# Fitting an antibody to a LexA repressor DNA-binding domain-containing protein

How do you cover exposed hydrophobic side chains when polar and positively charged groups sit right beside them? That is the problem at this largely helical site on a LexA repressor DNA-binding domain-containing protein. Burying nonpolar surface generally helps binding, but polar groups stripped of water need new partners.

Target sequence: MQRRKLTRTTLRIYRYMILRGKAVGVRELQRKMKLSSPSLVLYHLNKLEKMGLIVRDLNGKYMANKNNIDLSLLKDIMMVGNISISKYFFYATFITSLLIAYIFLRPWIIDDTYILGLLIGVSSATIFWYETFKSLK

Starting antibody Fv: VH: QVQLVQSGAEVKKPGASVKVSCKASGFTFTNSSMHWVRQAPGQRLEWMGWIDLGSGETIYDAKFQGRVTITRDTSASTAYMELSSLRSEDTAVYYCARDSYDSNSFGVWGQGTLVTVSS VL: DIVMTQSPDSLAVSLGERATINCKSSQSLLIEDSDDNFLAWYQQKPGQPPKLLIYWASDRASGVPDRFSGSGSGTDFTLTISSLQAEDVAVYYCKQDFIPPTFGGGTKVEIK

Here is the predicted structure of the unmutated complex.
Amino acid sequence: MQRRKLTRTTLRIYRYMILRGKAVGVRELQRKMKLSSPSLVLYHLNKLEKMGLIVRDLNGKYMANKNNIDLSLLKDIMMVGNISISKYFFYATFITSLLIAYIFLRPWIIDDTYILGLLIGVSSATIFWYETFKSLK
Amino acid sequence: QVQLVQSGAEVKKPGASVKVSCKASGFTFTNSSMHWVRQAPGQRLEWMGWIDLGSGETIYDAKFQGRVTITRDTSASTAYMELSSLRSEDTAVYYCARDSYDSNSFGVWGQGTLVTVSS
Amino acid sequence: DIVMTQSPDSLAVSLGERATINCKSSQSLLIEDSDDNFLAWYQQKPGQPPKLLIYWASDRASGVPDRFSGSGSGTDFTLTISSLQAEDVAVYYCKQDFIPPTFGGGTKVEIK
């Protein structure tokens, strides 16, 4: 497997561009990545462009190259069609659905088993929703 | 071949404005950014501002903030620098320079435009 | 604002001898998580725009002769002309490549 080595900052930029799904400018990337200069953005974008991982649109903005997406660099992301989503989103919605079903399908009897189930469900859902929002940033 | 061709020399009176053009060829215009640099006679190079030719976003040096406007026309592959409220100390050669993706440095320069401010 | 200081202000070197120009920045120019530095060297002859010689502190630009070399990292950088030629008489500038960039004061190189 021929995977180019990317620095942590370069990978952060690439992940942001994949999750964004829209073309972005140099100044937006600078602000989002909290980089001290547009020069740093251009430096990292040049590395990604040489690897074929990003392209420029007609307006000169940058976006991920949909014909050459390397998800092995980004372990917490999957593609559904042309839309990138966090795999934690699937986990979060699944657990949330189970919690709702537990509440609606069970008689409204408050006992130790009910309280324990709520605690497990809520804590699990909270963890996965946190990871979902964290991966989207 | 990649080149930048600037407009001709200009003579202006104090208080006027000047607009220098920089026409690009040999590369995809919107895939670059451009800098404007001036050099007064016998002086060091002085950076004025930067523009992302694709997005149109600009950054100006604090010395020129409020007096300089950098723009571009993507259909004409041309960048512009306008300096207002000219003074005699603005007499200088004005250069456009392409920010090269491969080096983060000014790899291609225009030939320079002499702007003379005299009464 | 990163201050760039060049030394010497002028330099006279015999043909074929080594010329050395120093450039010091007020802040580190090393790119985080990289071996690259945001420093470039330019040559300017009278009546001409500057010409890029060295980028990322040590990489020669296309068409630049092998006698030009750059070295240094962090805050201290050096341009070396290993064997000065007649056509190398010029003013040399260092520039830090962050935006906003800043230029050094220049070093005039002459033949002794």
């Amino acid at each position: 497997m021929q995977r180019r080595k990317l620095t942590r900052t370069t990978l952060r930029i690439y992940r942001y561009m994949i999750l964004r799904g829209k073309a972005v400018g140099v100044r937006e990337l600078q602000r989002k990545m909290k980089l001290s200069s547009p020069s740093l953005v251009l430096y990292h974008l040049n590395k990604l462009e040489k690897m074929g991982l990003i392209v420029r649109d007609l307006n000169g903005k940058y976006m991920a190259n949909k014909n050459n997406i390397d998800l092995s660099l980004l372990k917490d992301i999957m593609m559904v069609g042309n839309i990138s989503i966090s795999k934690y989103f699937f986990y979060a919605t699944f657990i949330t659905s189970l919690l709702i079903a537990y509440i609606f399908l069970r008689p409204w009897i408050i006992d130790d088993t009910y309280i324990l189930g709520l605690l497990i469900g809520v804590s699990s859902a909270t963890i996965f929703w946190y990871e979902t929002f964290k991966s989207l940033k | 071949q990649v080149q930048l061709v600037q407009s001709g020399a200009e003579v202006k009176k104090p208080g006027a404005s000047v607009k220098v053009s920089c026409k690009a060829s040999g590369f995809t215009f919107t895939n670059s950014s451009m800098h404007w640099v001036r050099q007064a006679p016998g002086q060091r190079l002085e950076w004025m501002g930067w523009i992302d030719l694709g997005s149109g976003e600009t950054i100006y040096d604090a010395k020129f903030q409020g007096r300089v406007t950098i723009t571009r026309d993507t259909s004409a592959s041309t960048a512009y620098m306008e300096l207002s409220s000219l003074r005699s100390e603005d007499t200088a050669v004005y250069y456009c320079a392409r920010d090269s993706y491969d080096s983060n440095s000014f790899g291609v320069w225009g030939q320079g435009t002499l702007v003379t401010v005299s009464s | 604002d990163i201050v760039m200081t060049q030394s010497p202000d002028s330099l006279a070197v015999s043909l074929g001898e080594r010329a050395t120009i120093n450039c010091k920045s007020s802040q580190s120019l090393l790119i985080e998580d990289s071996d690259d530095n945001f420093l470039a060297w330019y040559q300017q002859k009278p009546g001409q725009p500057p010409k890029l010689l060295i980028y990322w502190a040590s990489d020669r630009a296309s068409g630049v002769p092998d006698r030009f070399s750059g070295s240094g990292s962090g805050t201290d950088f050096t341009l070396t002309i290993s064997s000065l030629q007649a056509e190398d008489v010029a003013v040399y500038y260092c520039k830090q490549d962050f935006i906003p960039p800043t230029f050094g004061g220049g070093t005039k190189v002459e033949i002794k």

All structures and binding outcomes here are computed predictions, not measurements. Antibody residues carry HC (heavy chain) or LC (light chain), and unprefixed residues belong to the target. Numbering is sequential along each chain.

## 1. HC W50Y + HC D52F + LC D36M

In CDR-H2, HC W50 has no consistent contact and HC D52 grazes V26. In CDR-L1, LC D36 lies against Y43 and hydrogen bonds to it. Together, these mutations are predicted to strongly disfavor binding, so the starting design stays.

The model finds no reliable pose. Losing the hydrogen bond or crowding CDR-H2 with a new ring could be responsible.

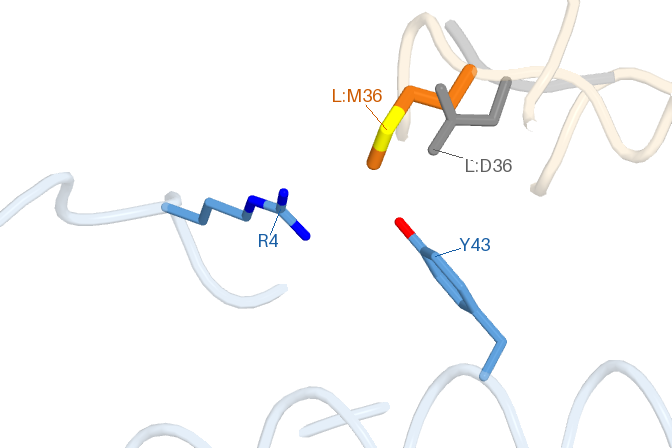
LC D36M, with the old side chain gray, the new one orange, and target R4 and Y43 blue. These views use one predicted model apiece and draw its polar contacts as dashes; the description keeps to bonds found in a majority of the models.

## 2. LC I31V

LC I31, in CDR-L1, rests on Y43. This variant's predicted affinity increases, making it the best design so far.

Valine touches both L40 and Y43. It keeps the branched hydrophobic shape with one carbon fewer, which may let the loop settle more comfortably against the helix.

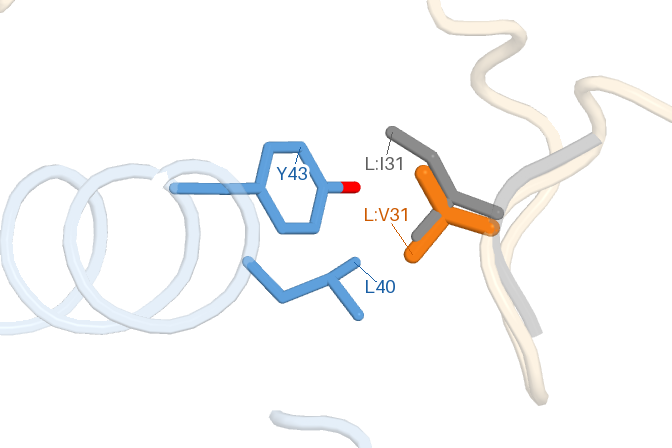
LC I31V beside target L40 and Y43.

## 3. HC I59L + LC I99P

HC I59 in CDR-H2 contacts R27 and P38. LC I99 in CDR-L3 also touches P38, and its backbone hydrogen bonds to S37. When modeled, the pair appears to impair binding severely, and it is dropped.

No dependable complex emerges. Proline lacks an amide hydrogen and restricts the backbone, so it plausibly disrupts the bond to S37, though the leucine may contribute.

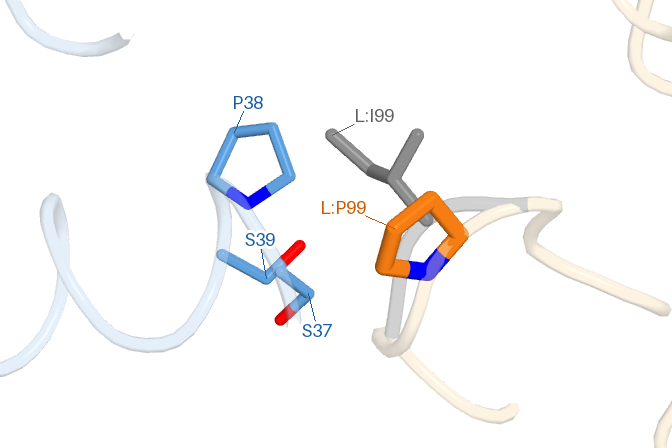
LC I99P beside target S37, P38 and S39.

## 4. HC Y101F + LC S34G + LC D97K

HC Y101 in CDR-H3 leans on N46, LC S34 in CDR-L1 hydrogen bonds to Y43, and LC D97 in CDR-L3 bonds to S39 through its backbone. Per the model, this combination probably lowers affinity, so it is not kept.

Phenylalanine touches N46 and E49, and lysine preserves the backbone bond. Glycine leaves Y43 and only brushes T7. Giving up that contact with nothing in exchange is one possible cost.

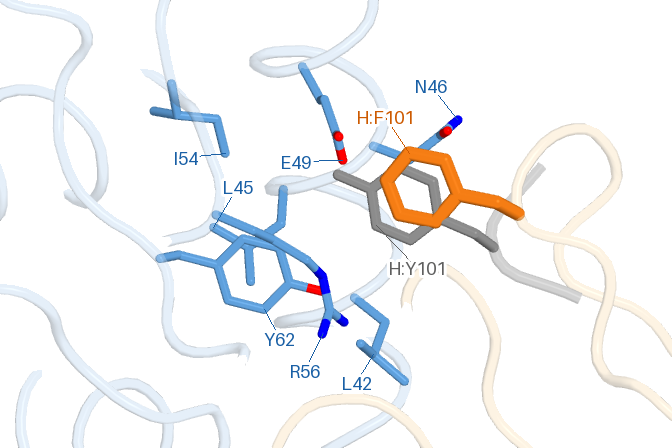
HC Y101F among target residues including N46, E49 and R56.

## 5. HC Y101W + LC F38Y

HC Y101 contacts N46, while LC F38 in CDR-L1 sits against S39, L40 and Y43. The predicted binding outlook is strongly negative, and neither mutation is retained.

The model cannot place this antibody with confidence. Both side chains grow, so crowding is a reasonable guess, but either could be the cause.

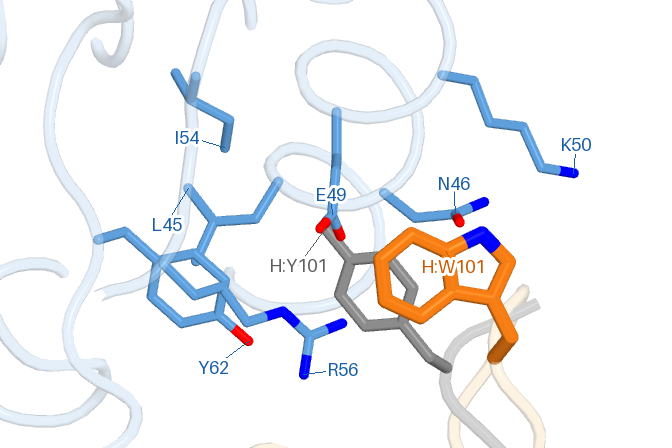
HC Y101W laid onto the earlier design's pose, near target N46, E49 and R56.

## 6. LC D59Y

LC D59 lies in CDR-L2 and has no persistent target contact. The mutation has a roughly neutral influence on predicted binding, so the best design so far is unchanged.

Tyrosine finds no lasting partner either. Elsewhere, HC E57 gains a salt bridge to R27 while HC I59 loses contact with P38, shifts that may offset each other.

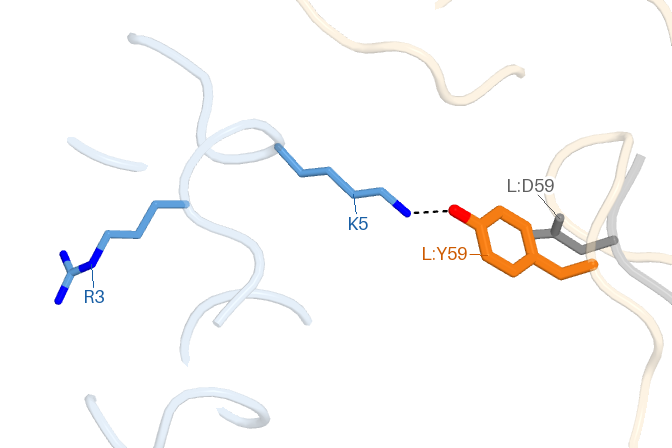
LC D59Y with target R3 and K5.

## 7. HC N104L + LC I99M

HC N104 in CDR-H3 touches Y43. LC I99 contacts P38 and makes its backbone bond to S37. The variant's computed affinity increases, and both mutations carry forward.

Leucine reaches L42 as well as Y43. Methionine keeps the old contacts and adds a backbone bond to S39. CDR-H2 also engages: HC W50 meets V26, HC S55 meets G60, and HC E57 hydrogen bonds to the V26 backbone. A nonpolar leucine and a flexible methionine may seat the whole Fv better, though their contributions cannot be separated.

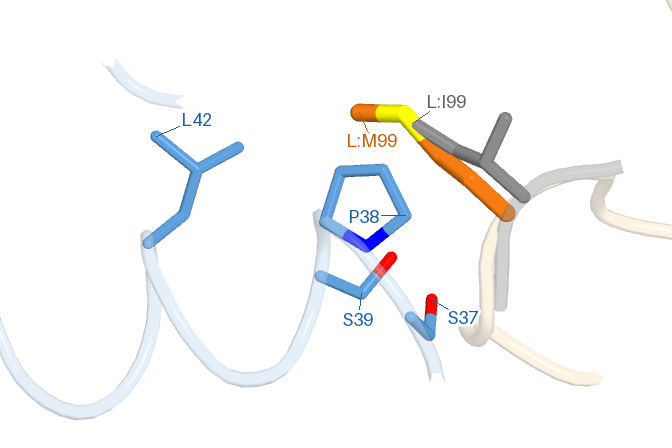
LC I99M beside target S37, P38, S39 and L42.

## 8. LC D59N

LC D59, still without a stable target partner, becomes its neutral amide. In the model this appears to enhance binding, and the mutation is kept.

Asparagine makes no consistent contact either. The HC T58 backbone gains a hydrogen bond to R27, and HC Y101 loses its packing against N46. These remote changes do not readily explain the gain. Neither does charge removal alone, since tyrosine also removes the charge.

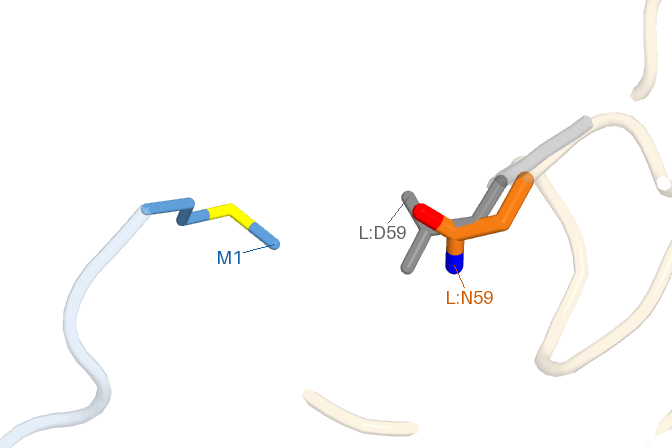
LC D59N with target M1.

## 9. HC S55E

HC S55 in CDR-H2 sits against G60. According to the model, glutamate here probably lowers affinity sharply, so serine stays.

There is no trustworthy pose to inspect. Contact with a glycine means a close approach to the target's backbone, which likely leaves little room for a long, charged side chain.

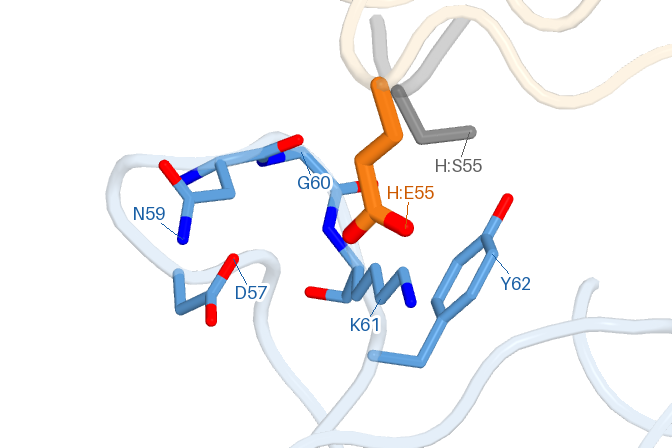
HC S55E laid onto the earlier design's pose, near target D57, N59, G60 and K61.

## 10. HC D52S + HC D102R + LC F98W

HC D52 now forms a salt bridge with R56, as HC D102 in CDR-H3 does with K50. LC F98 in CDR-L3 covers S37 and L40. The modeled outlook for binding is very poor, and the variant is set aside.

Serine merely grazes G60, and arginine puts positive charge beside K50. Tryptophan keeps the old contacts, but LC V31 and LC F38 lose L40, and HC Y101 loses L42. Trading salt bridges for repulsion seems the likeliest problem.

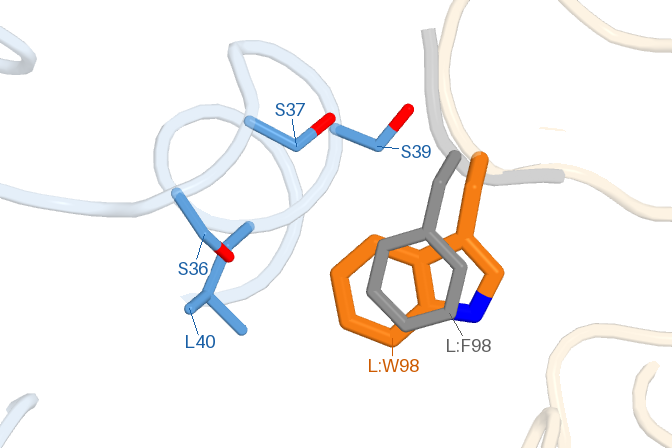
LC F98W beside target S36, S37, S39 and L40.

## 11. HC D102G + LC D33T

HC D102 pairs with K50, and LC D33 in CDR-L1 touches T7. These mutations in the binding region are predicted to disfavor binding heavily and are discarded.

The antibody adopts a different pose, with glycine skimming Q30, S36, S37 and P38, and threonine against G60. The K50 salt bridge may help fix the orientation, although this pair does not isolate its role.

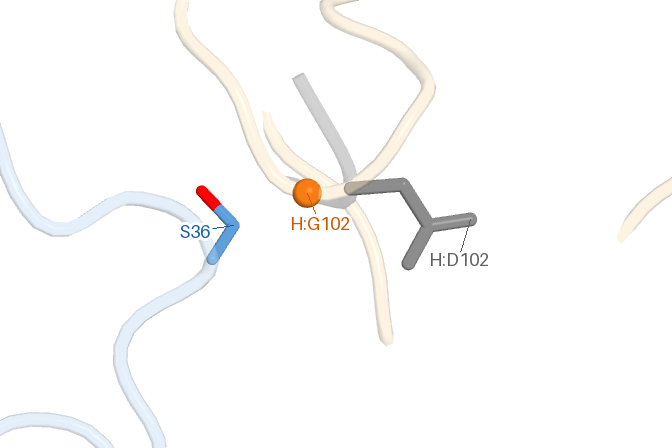
HC D102G near target S36, with the old binder laid onto the new pose.

## 12. HC D52P + HC E57D + LC D36E

HC D52 pairs with R56. HC E57 in CDR-H2 lies along G25, V26 and R27, hydrogen bonding to the backbone of V26 and R27. LC D36 touches and bonds to Y43. Predicted affinity decreases greatly, so none of these mutations is kept.

Proline has no steady partner, the shorter HC D57 only touches R27, and LC E36 meets Y43 without the hydrogen bond. HC N31 and HC Y101 pick up R56, while HC S55 loses G60. Preserving an acid's charge apparently does not preserve its bonding geometry, and the lost salt bridge probably adds to the cost.

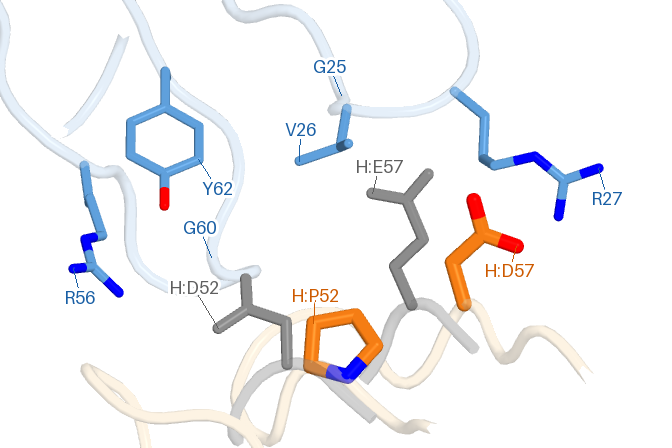
HC E57D + HC D52P near target G25, V26, R27 and R56.

## 13. HC D52G + LC D33M

These mutations replace the aspartates that pair with R56 and touch T7, respectively. As modeled, they appear to impair binding severely, and the best design so far stands.

No convincing pose results. Every variant replacing HC D52 fares much worse, suggesting that this aspartate matters, but it is never changed alone.

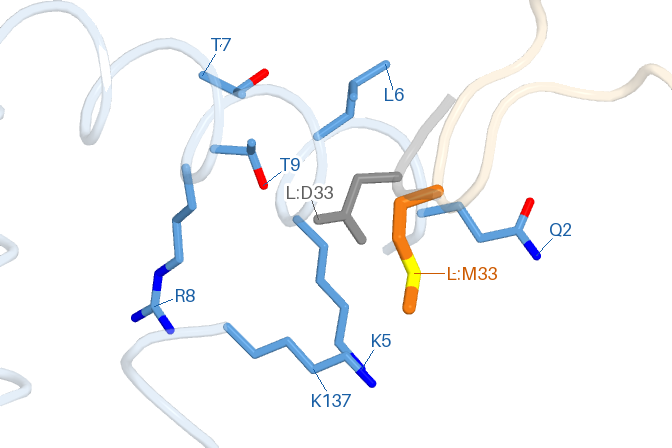
LC D33M among target residues including T7, R8 and T9.

## 14. HC D99L + LC S34I + LC P101E

HC D99 in CDR-H3 and LC P101 in CDR-L3 lack consistent target contacts, while LC S34 hydrogen bonds to Y43. Per the model, the combination probably boosts affinity, and it is carried forward.

Isoleucine lies against Y43 and H44, while leucine just brushes L42 and glutamate S39. HC D102 gains a hydrogen bond to N46, and LC D33 gains one to T9. HC Y101 trades its backbone bond to N46 for packing, HC T58 loses its bond to R27, and LC V31 leaves Y43. Unlike glycine, isoleucine may repay the lost serine bond with nonpolar contact, though the credit belongs to the set.

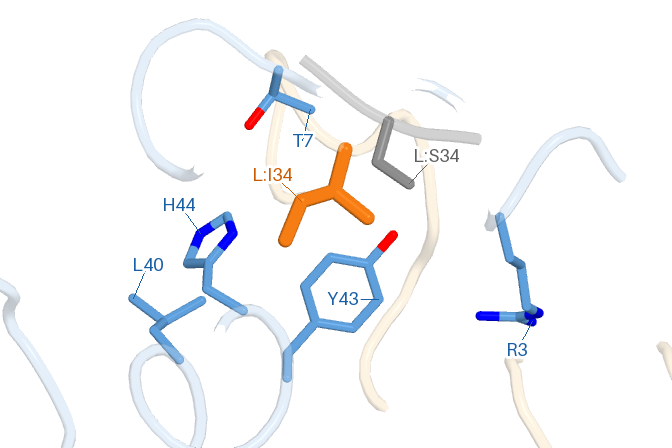
LC S34I among target residues including L40, Y43 and H44.

## What this target wants

Variant 14 is the best design overall, predicted to bind far better than the start. It carries HC D99L + HC N104L + LC I31V + LC S34I + LC D59N + LC I99M + LC P101E.

Final sequence: VH: QVQLVQSGAEVKKPGASVKVSCKASGFTFTNSSMHWVRQAPGQRLEWMGWIDLGSGETIYDAKFQGRVTITRDTSASTAYMELSSLRSEDTAVYYCARLSYDSLSFGVWGQGTLVTVSS VL: DIVMTQSPDSLAVSLGERATINCKSSQSLLVEDIDDNFLAWYQQKPGQPPKLLIYWASNRASGVPDRFSGSGSGTDFTLTISSLQAEDVAVYYCKQDFMPETFGGGTKVEIK

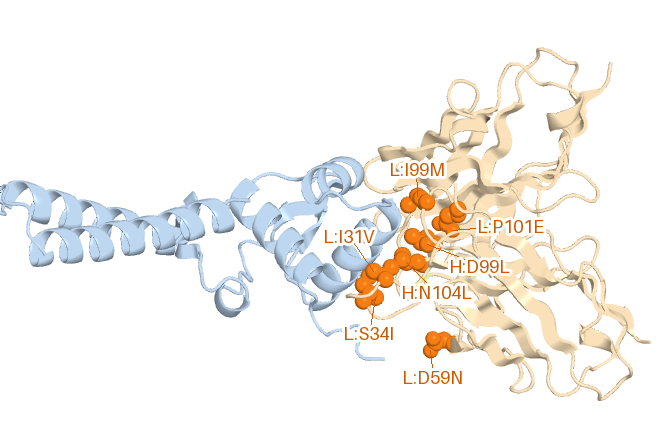
The final complex, with the target pale blue, the binder pale orange, and side chains that differ from the start as orange spheres.

The predictions favor nonpolar cover over P38, L40, L42 and Y43. Aliphatic HC L104, LC V31, LC I34 and LC M99 supply it, alongside aromatic HC W50, HC Y101, LC F38, LC W56 and LC F98. The CDR-L3 backbone satisfies the neighboring S37 and S39.

Around that patch, they favor acids of suitable reach: HC D52 for R56, HC D102 for K50 and N46, HC E57 for the backbone of V26 and R27, and LC D33 for T9. Facing G60, they prefer the small HC S55 to glutamate.

The other warnings come from combined mutations and are less certain. The predictions lean against removing or resizing those acids, putting proline at LC 99 or glycine at LC 34, and enlarging the aromatics already at the interface.